The binder covered a patch of the Escherichia coli hydrogenase-1 operon protein HyaE where helices, strands and loops brought charged and aromatic side chains close together.

Target sequence: MSNDTPFDALWQRMLARGWTPVSESRLDDWLTQAPDGVVLLSSDPKRTPEVSDNPVMIGELLREFPDYTWQVAIADLEQSEAIGDRFGVFRFPATLVFTGGNYRGVLNGIHPWAELINLMRGLVEPQQERAS

Starting antibody Fv: VH: QVQLVQSGAEVKKPGASVKVSCKASGYTSIYDVVHWVRQAPGQGLEWMGRIYIEDGNTKYAPRLQDRVTMTRDTSTSTVYMELSSLRSEDTAVYYCARQDEEMNMYWGQGTTVTVSS VL: DVVMTQSPLSLPVTLGQPASISCKSSQSLQVTIDINFLNWFQQRPGQSPRRLIYWASNRASGVPDRFSGSGSGTDFTLKISRVEAEDVGVYYCMQTYQAPYTFGQGTRLEIK

Here is the predicted structure of the unmutated complex.
Amino acid sequence: MSNDTPFDALWQRMLARGWTPVSESRLDDWLTQAPDGVVLLSSDPKRTPEVSDNPVMIGELLREFPDYTWQVAIADLEQSEAIGDRFGVFRFPATLVFTGGNYRGVLNGIHPWAELINLMRGLVEPQQERAS
Amino acid sequence: QVQLVQSGAEVKKPGASVKVSCKASGYTSIYDVVHWVRQAPGQGLEWMGRIYIEDGNTKYAPRLQDRVTMTRDTSTSTVYMELSSLRSEDTAVYYCARQDEEMNMYWGQGTTVTVSS
Amino acid sequence: DVVMTQSPLSLPVTLGQPASISCKSSQSLQVTIDINFLNWFQQRPGQSPRRLIYWASNRASGVPDRFSGSGSGTDFTLKISRVEAEDVGVYYCMQTYQAPYTFGQGTRLEIK
Repeated sequence: MSNDTPFDALWQRMLARGWTPVSESRLDDWLTQAPDGVVLLSSDPKRTPEVSDNPVMIGELLREFPDYTWQVAIADLEQSEAIGDRFGVFRFPATLVFTGGNYRGVLNGIHPWAELINLMRGLVEPQQERAS
Repeated sequence: QVQLVQSGAEVKKPGASVKVSCKASGYTSIYDVVHWVRQAPGQGLEWMGRIYIEDGNTKYAPRLQDRVTMTRDTSTSTVYMELSSLRSEDTAVYYCARQDEEMNMYWGQGTTVTVSS
Repeated sequence: DVVMTQSPLSLPVTLGQPASISCKSSQSLQVTIDINFLNWFQQRPGQSPRRLIYWASNRASGVPDRFSGSGSGTDFTLKISRVEAEDVGVYYCMQTYQAPYTFGQGTRLEIK
């Protein structure tokens, strides 16, 4: 039963990495205990076949940013829709990025490695802000 | 600049159905979401539901779930909201509101639906 | 359903003076220390609504900087630093923390 669909297989691979399932209702609590965290919002491999490699790419991505103590949460398809609605995220798969307890933004879809690195750097590096 | 143009005003009798269209022009994305919001005369705003453009996935307000259907036609950049079993309290202006991935939000001009016996 | 309560419901203001509108939710809208799923909308007479503020304090594109939002958890405020004639209309708060999304009753801002 757990591996009956391509999504079930993807889900099991993510669990095997030690990543934590999260629901919309538990997201707030999880974020409190994971101030440097990413939340992976899932896509169905039947609709987006390239998503099957996403866990490996995210794992490698986080290693490129070692100044943070990353924790990873995963959301199934139903919870991904619910969490996505809150954050205005409608393109999946998506990765919500948090540092220091603050939301930094989202990585939407699948990207080539060099682009993914640059996008993540743009999210986690301090942006110059005008005095507010 | 995105513009949303809705279909014209409608007068209906109780028990009928109404289907309001919302056509987008300008640059839009299949990753946009469209909300439907209505406003009864002299009243506040009520969220009716939303539809994802990419896959047509919908979520409806529970009070309306049995009577509302939202669909989209990506080839014409048009979203539809259909409300069935109309009652006098459904008399309202119906708005579509489209949100993109950058949190920009664009509103249609509104469609007046009058339900009278 | 999350109930949104605005006050005041009617707000007469002198041109050039500040205005402040309160919105309270029946449950917390906060997810992180910096994100609250609360929006503010303006509806000028005879017009469609437009979003002023999203996530409690982020000004939407094209919105003048005299509009600001603040608050967290269950208590939120929209401020207009200096009211102009074009600010006449009804202001609504709206939560997008959980469906069904819900609006406050509206605050009518008028120039006295």

All structures and binding outcomes here were predictions, with no measurements behind them. Numbering ran sequentially along each chain; residues marked VH or VL belonged to the binder, and unmarked ones to HyaE.

The target's helices presented Glu24, Leu27, Asp28 and Leu31, along with Glu81, Asp85, Arg86 and Phe87. Loops supplied Arg47, Phe90 and Arg91, and strands supplied Phe98, Asn102 and Tyr103. In the starting design, the first lead, VH covered Arg47, Glu81, Asp85, Phe90 and Arg91, while VL lay over Asp28, Arg86, Phe87 and the strands.

## Round 1: VL F37L

In the model, VL F37L rendered the binder far less sticky toward HyaE. VL Phe37, in CDR-L1, had rested against Arg86 and Phe87; with leucine, no reliable binding arrangement emerged. A flat ring probably suited these flat side chains better than a branched chain did, and phenylalanine stayed.

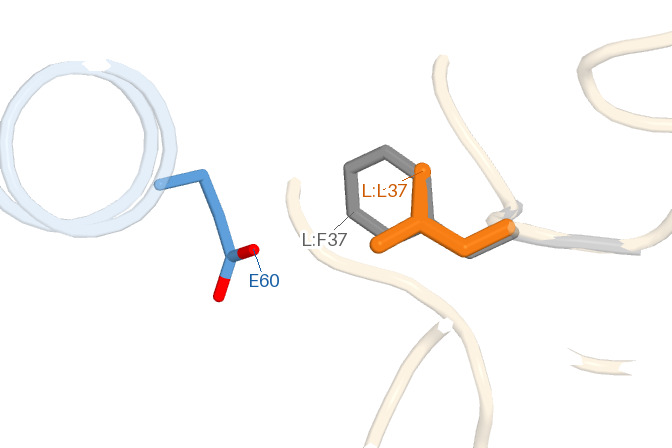
VL F37L near target Glu60, with the old binder overlaid on the new pose, the old side chain gray, the new one orange and the target blue. Each close-up shows one of several predicted models, with close polar atoms joined by dashes; some don't hold up in repeat predictions, and the text doesn't count them.

## Round 2: VL V31F and Y97R

For the VL V31F and Y97R variant, predicted binding remained about the same. In CDR-L1, VL Val31 had only grazed the target, whereas phenylalanine packed against Leu27, Asp28 and Phe87. In CDR-L3, VL Arg97 traded tyrosine's hydrogen bond to Asp28 for salt bridges with Glu24 and Asp28, but brought positive charge near Arg86. Some neighboring CDR-L1 contacts also disappeared. Gains and costs may have cancelled, and neither replacement was kept.

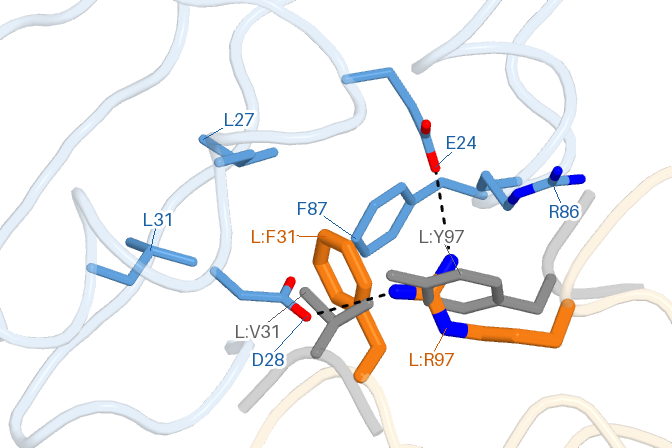
VL V31F and Y97R with target Glu24, Leu27, Asp28, Arg86 and Phe87.

## Round 3: VL Y97H

Adding VL Y97H was expected to make binding little different. Histidine preserved tyrosine's hydrogen bond to Asp28 and its packing and backbone bond with Arg86, adding another hydrogen bond to that arginine. Some contacts elsewhere lapsed. The smaller polar ring seemed an adequate substitute, but the current lead stood.

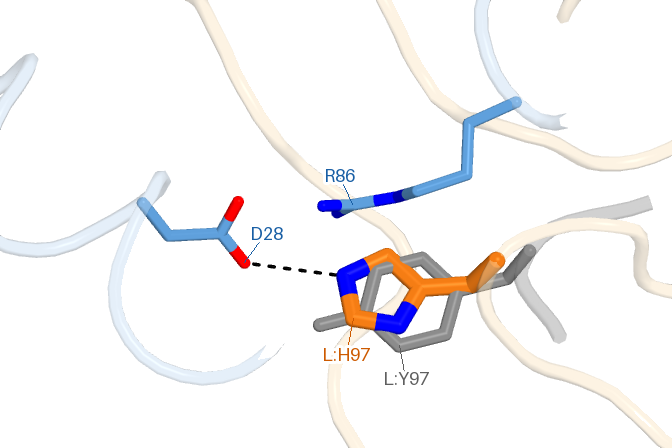
VL Y97H with target Asp28 and Arg86.

## Round 4: VH Y31Q

The binder bearing VH Y31Q greatly underperformed the current lead in prediction and was set aside. VH Tyr31, in CDR-H1, had lain against Arg91, while the glutamine variant could not be placed with confidence. Aromatic rings can stack against arginine's charged group, an interaction that flexible glutamine presumably could not replace.

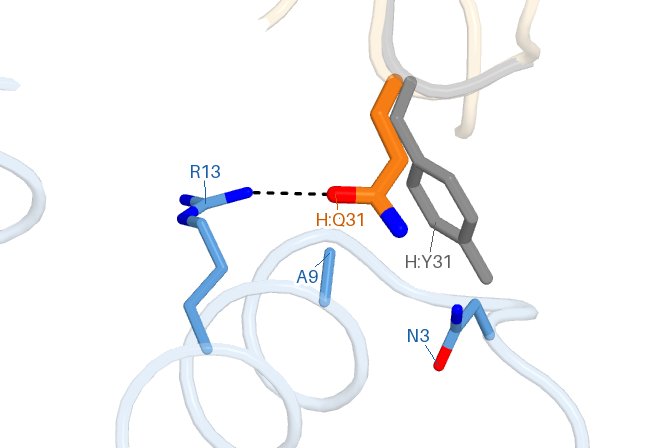
VH Y31Q near target Asn3, Ala9 and Arg13, with the old binder overlaid on the new pose.

## Round 5: VH K59H and VL W55I

Together, VH K59H and VL W55I rendered the modelled binder much less sticky. VH Lys59, in CDR-H2, had formed a salt bridge with Asp85, and VL Trp55, in CDR-L2, had covered Phe87 and Tyr103. The variant yielded no dependable complex and was dropped. Losing the broad tryptophan ring was a plausible cause, although neither replacement was tested alone.

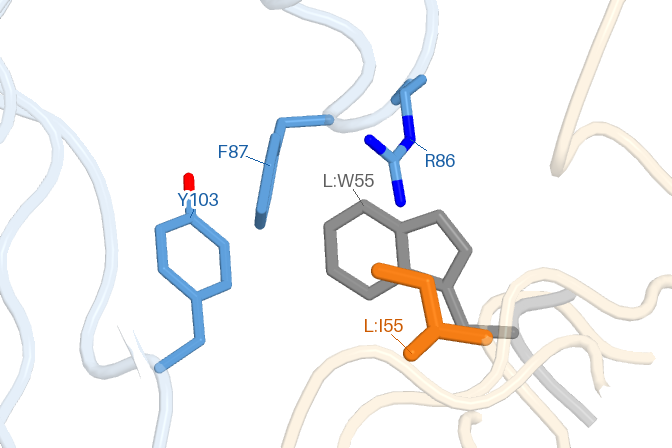
VL W55I with target Arg86, Phe87 and Tyr103.

## Round 6: VH E101D

For the VH E101D variant, computed binding persisted essentially unchanged. VH Glu101, in CDR-H3, had packed and paired its charge with Arg91; the shorter aspartate merely brushed Gly88. That salt bridge may have been dispensable, or a new one between VL Asp34 and Arg130 may have compensated. Glutamate was retained.

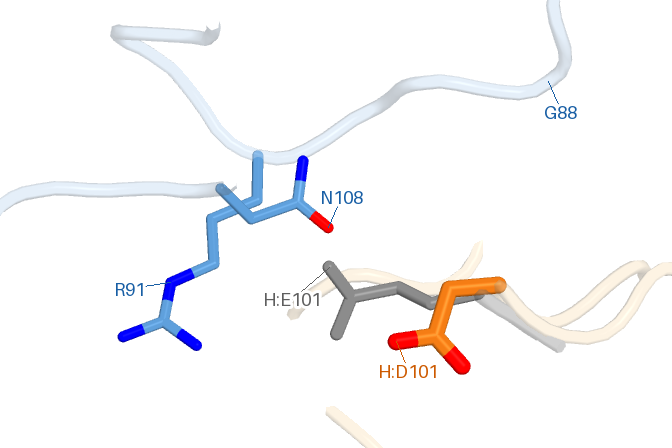
VH E101D with target Gly88, Arg91 and Asn108.

## Round 7: VH E54I

Adding VH E54I was predicted to leave binding much as it was. VH Glu54, in CDR-H2, had formed a salt bridge with Arg47, whereas isoleucine found no lasting partner. Surface charge pairs often contribute little because water competes for them, which may have applied here. The current lead stayed.

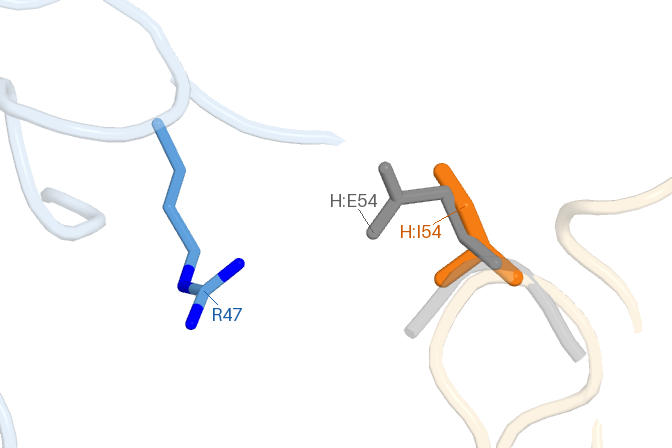
VH E54I with target Arg47.

## Round 8: VH Y31E, VH R50H and VL D34V

The binder bearing VH Y31E, VH R50H and VL D34V fell far below the current lead in predicted binding and was discarded. Previously, VH Tyr31 had contacted Arg91, VH Arg50 in CDR-H2 had bridged Glu81 and Asp85, and VL Asp34 in CDR-L1 had met Asn102 and the Tyr103 backbone. No trustworthy pose remained, and the loss could not be assigned to any one replacement.

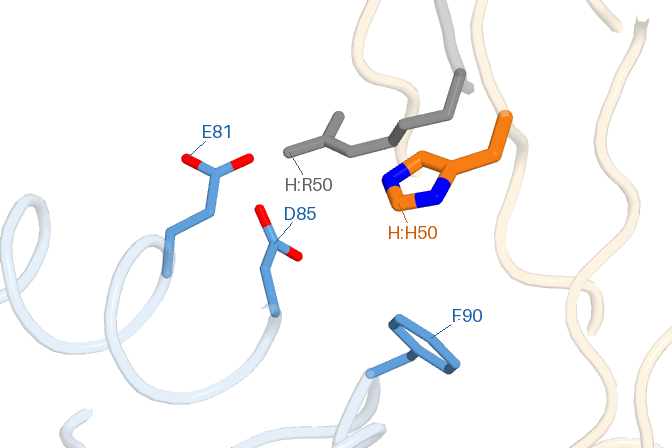
VH R50H with target Glu81, Asp85 and Phe90.

## Round 9: VH Y31D

VH Y31D rendered the binder less sticky in the model, so tyrosine stayed. Aspartate still packed against Arg91 and gained a salt bridge to it, but VH Glu101 lost its own, and CDR-L1 packing at Asn102 faded. Taken with the glutamine result, this suggested that the ring was worth more here than a complementary charge.

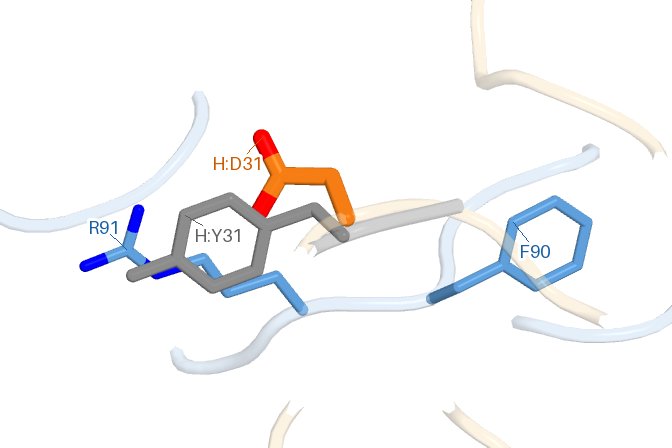
VH Y31D with target Phe90 and Arg91.

## Round 10: VL V31F

For the variant with VL V31F alone, predicted binding improved, and it became the current lead. Where valine had skimmed the surface, phenylalanine settled against Leu27, Asp28, Leu31, Phe87 and Phe98. Covering this largely hydrophobic patch apparently outweighed hydrogen bonds lost at Asp28 and Tyr103. The result also implied that VL Y97R had offset this benefit in round 2.

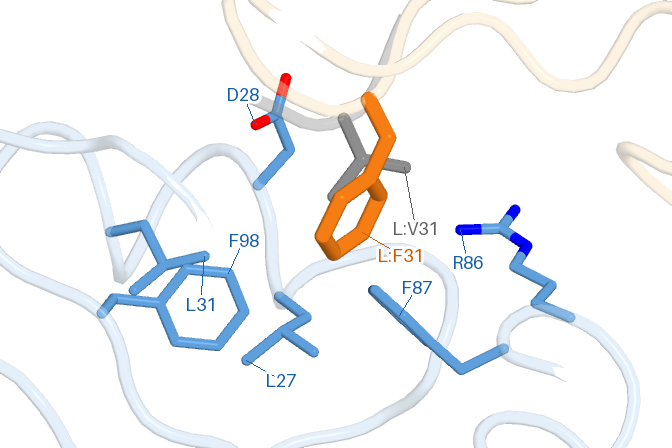
VL V31F with target Leu27, Asp28, Leu31, Arg86, Phe87 and Phe98.

## Round 11: VL F31V and I35L

Adding VL F31V and I35L was expected to make little difference to binding. Valine gave up the ring's contacts and lay against Arg86. Nearby in CDR-L1, VL Leu35 reached both Phe87 and Tyr103, where isoleucine had met only Tyr103, and VL Tyr97 regained its hydrogen bond to Asp28. These gains may have balanced the loss, but the pair was not adopted.

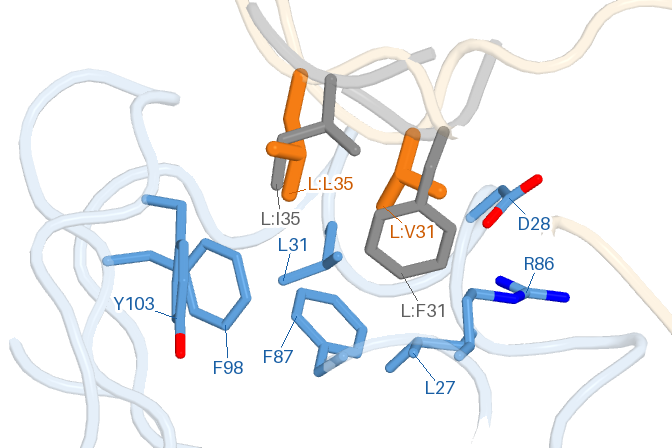
VL F31V and I35L with target Leu27, Asp28, Leu31, Arg86, Phe87, Phe98 and Tyr103.

## Round 12: VH D32S, VL I33K and VL A99K

The binder bearing VH D32S, VL I33K and VL A99K outperformed the current lead in prediction and replaced it. The old residues had made little or no target contact. VL Lys33, in CDR-L1, now hydrogen-bonded to the Gly100 backbone and leaned on Gly101. VL Lys99, in CDR-L3, took over the Asp85 salt bridge from VH Lys59, while VH Ser32, in CDR-H1, just reached Phe90. The long lysines plausibly helped by reaching polar partners, though individual contributions remained unresolved.

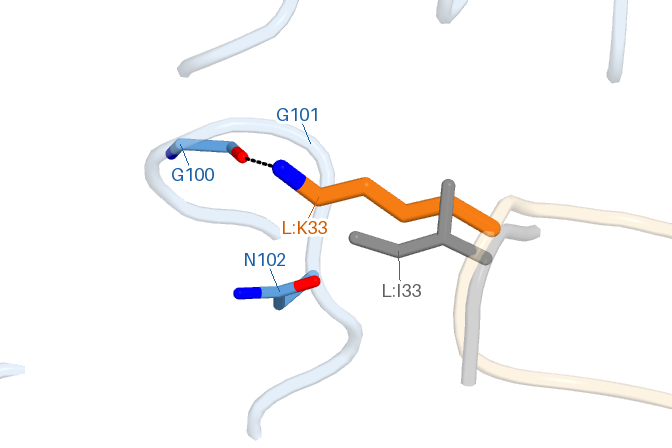
VL I33K with target Gly100, Gly101 and Asn102.

## Round 13: VL F37L and Y97L

VL F37L and Y97L rendered the modelled binder less sticky and were not kept. VL Leu37 still met Arg86 but lost Phe87. VL Leu97 retained the backbone hydrogen bond to Arg86 without tyrosine's packing. Salt bridges from VH to Asp85 and Arg91 also vanished. As in round 1, the surface around Arg86 and Phe87 seemed to prefer aromatic partners.

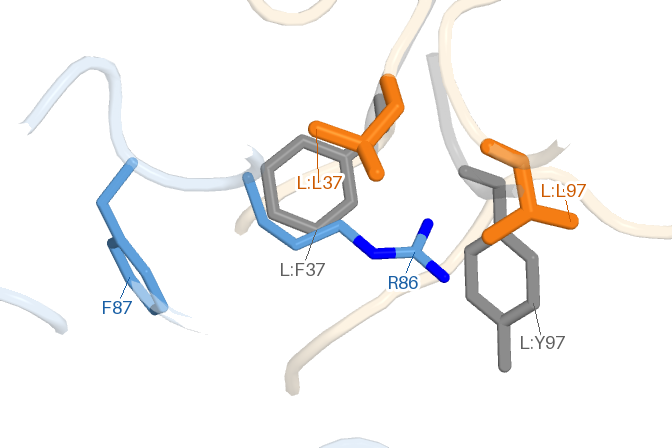
VL F37L and Y97L with target Arg86 and Phe87.

## Round 14: VH Y52L

For the VH Y52L variant, predicted binding improved greatly, making it the current lead. VH Tyr52, in CDR-H2, had hydrogen-bonded to Asp85 and packed against Phe90. Leucine gave up that bond and nestled against Glu81 and Phe90, while VH Glu101 lost its packing and salt bridge with Arg91. The smaller nonpolar side chain may have fitted more comfortably, but the contacts did not explain so large a gain.

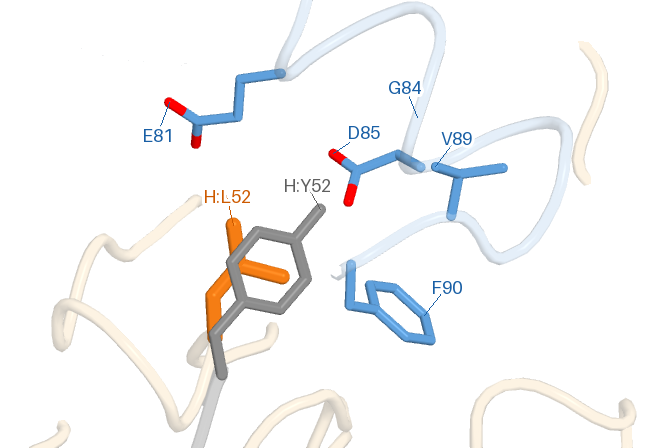
VH Y52L with target Glu81, Gly84, Asp85, Val89 and Phe90.

## Round 15: VH N57S and VL F31V

Adding VH N57S and VL F31V was expected to make binding slightly tighter, and both were carried forward. VH Ser57, in CDR-H2, preserved asparagine's hydrogen bond to Glu81. VL Val31 held Leu27 and Asp28 but released Leu31, Arg86 and Phe87. These contacts offered no clear reason for the small gain, and neither replacement could be credited alone.

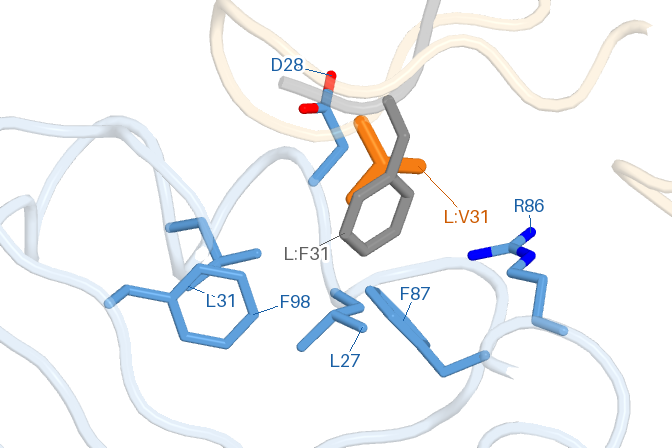
VL F31V with target Leu27, Asp28, Leu31, Arg86, Phe87 and Phe98.

## The final design and the target's preferences

The best design overall came from round 15: VH: QVQLVQSGAEVKKPGASVKVSCKASGYTSIYSVVHWVRQAPGQGLEWMGRILIEDGSTKYAPRLQDRVTMTRDTSTSTVYMELSSLRSEDTAVYYCARQDEEMNMYWGQGTTVTVSS VL: DVVMTQSPLSLPVTLGQPASISCKSSQSLQVTKDINFLNWFQQRPGQSPRRLIYWASNRASGVPDRFSGSGSGTDFTLKISRVEAEDVGVYYCMQTYQKPYTFGQGTRLEIK

It carried VH D32S, Y52L and N57S with VL I33K and A99K, and its predicted binding was far better than the starting design's.

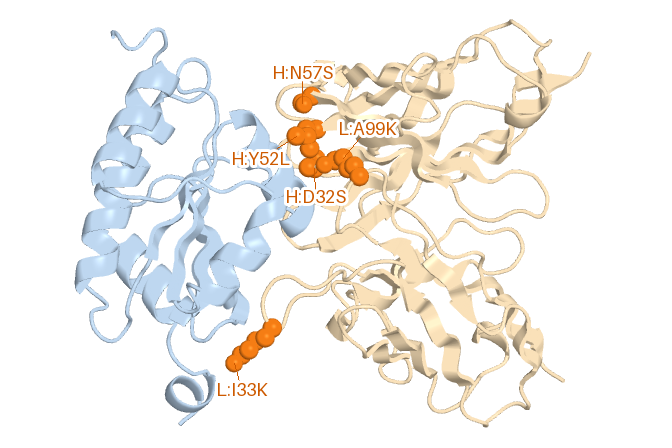
The whole final complex, with HyaE pale blue, the binder pale orange and side chains that differ from the start as orange spheres.

The predictions favored aromatic rings at VH 31, against Phe90 and Arg91, and at VL 37, against Arg86 and Phe87. They also supported keeping VL Trp55 over Phe87 and Tyr103, and the positive VH Arg50 beside Glu81 and Asp85, though only through combined replacements. At VH 52, leucine was strongly preferred to tyrosine. Lysines at VL 33 and VL 99, reaching the Gly100 backbone and Asp85, were favored as a group with VH Ser32.

Other positions allowed more freedom. Phenylalanine helped at VL 31, yet valine served alongside other replacements. VL 97 accepted histidine, and the salt bridges from VH 54 and VH 101 appeared expendable. The predictions argued chiefly against trading the rings beside Arg91, Arg86 and Phe87 for nonaromatic side chains, even when the trade offered a new salt bridge.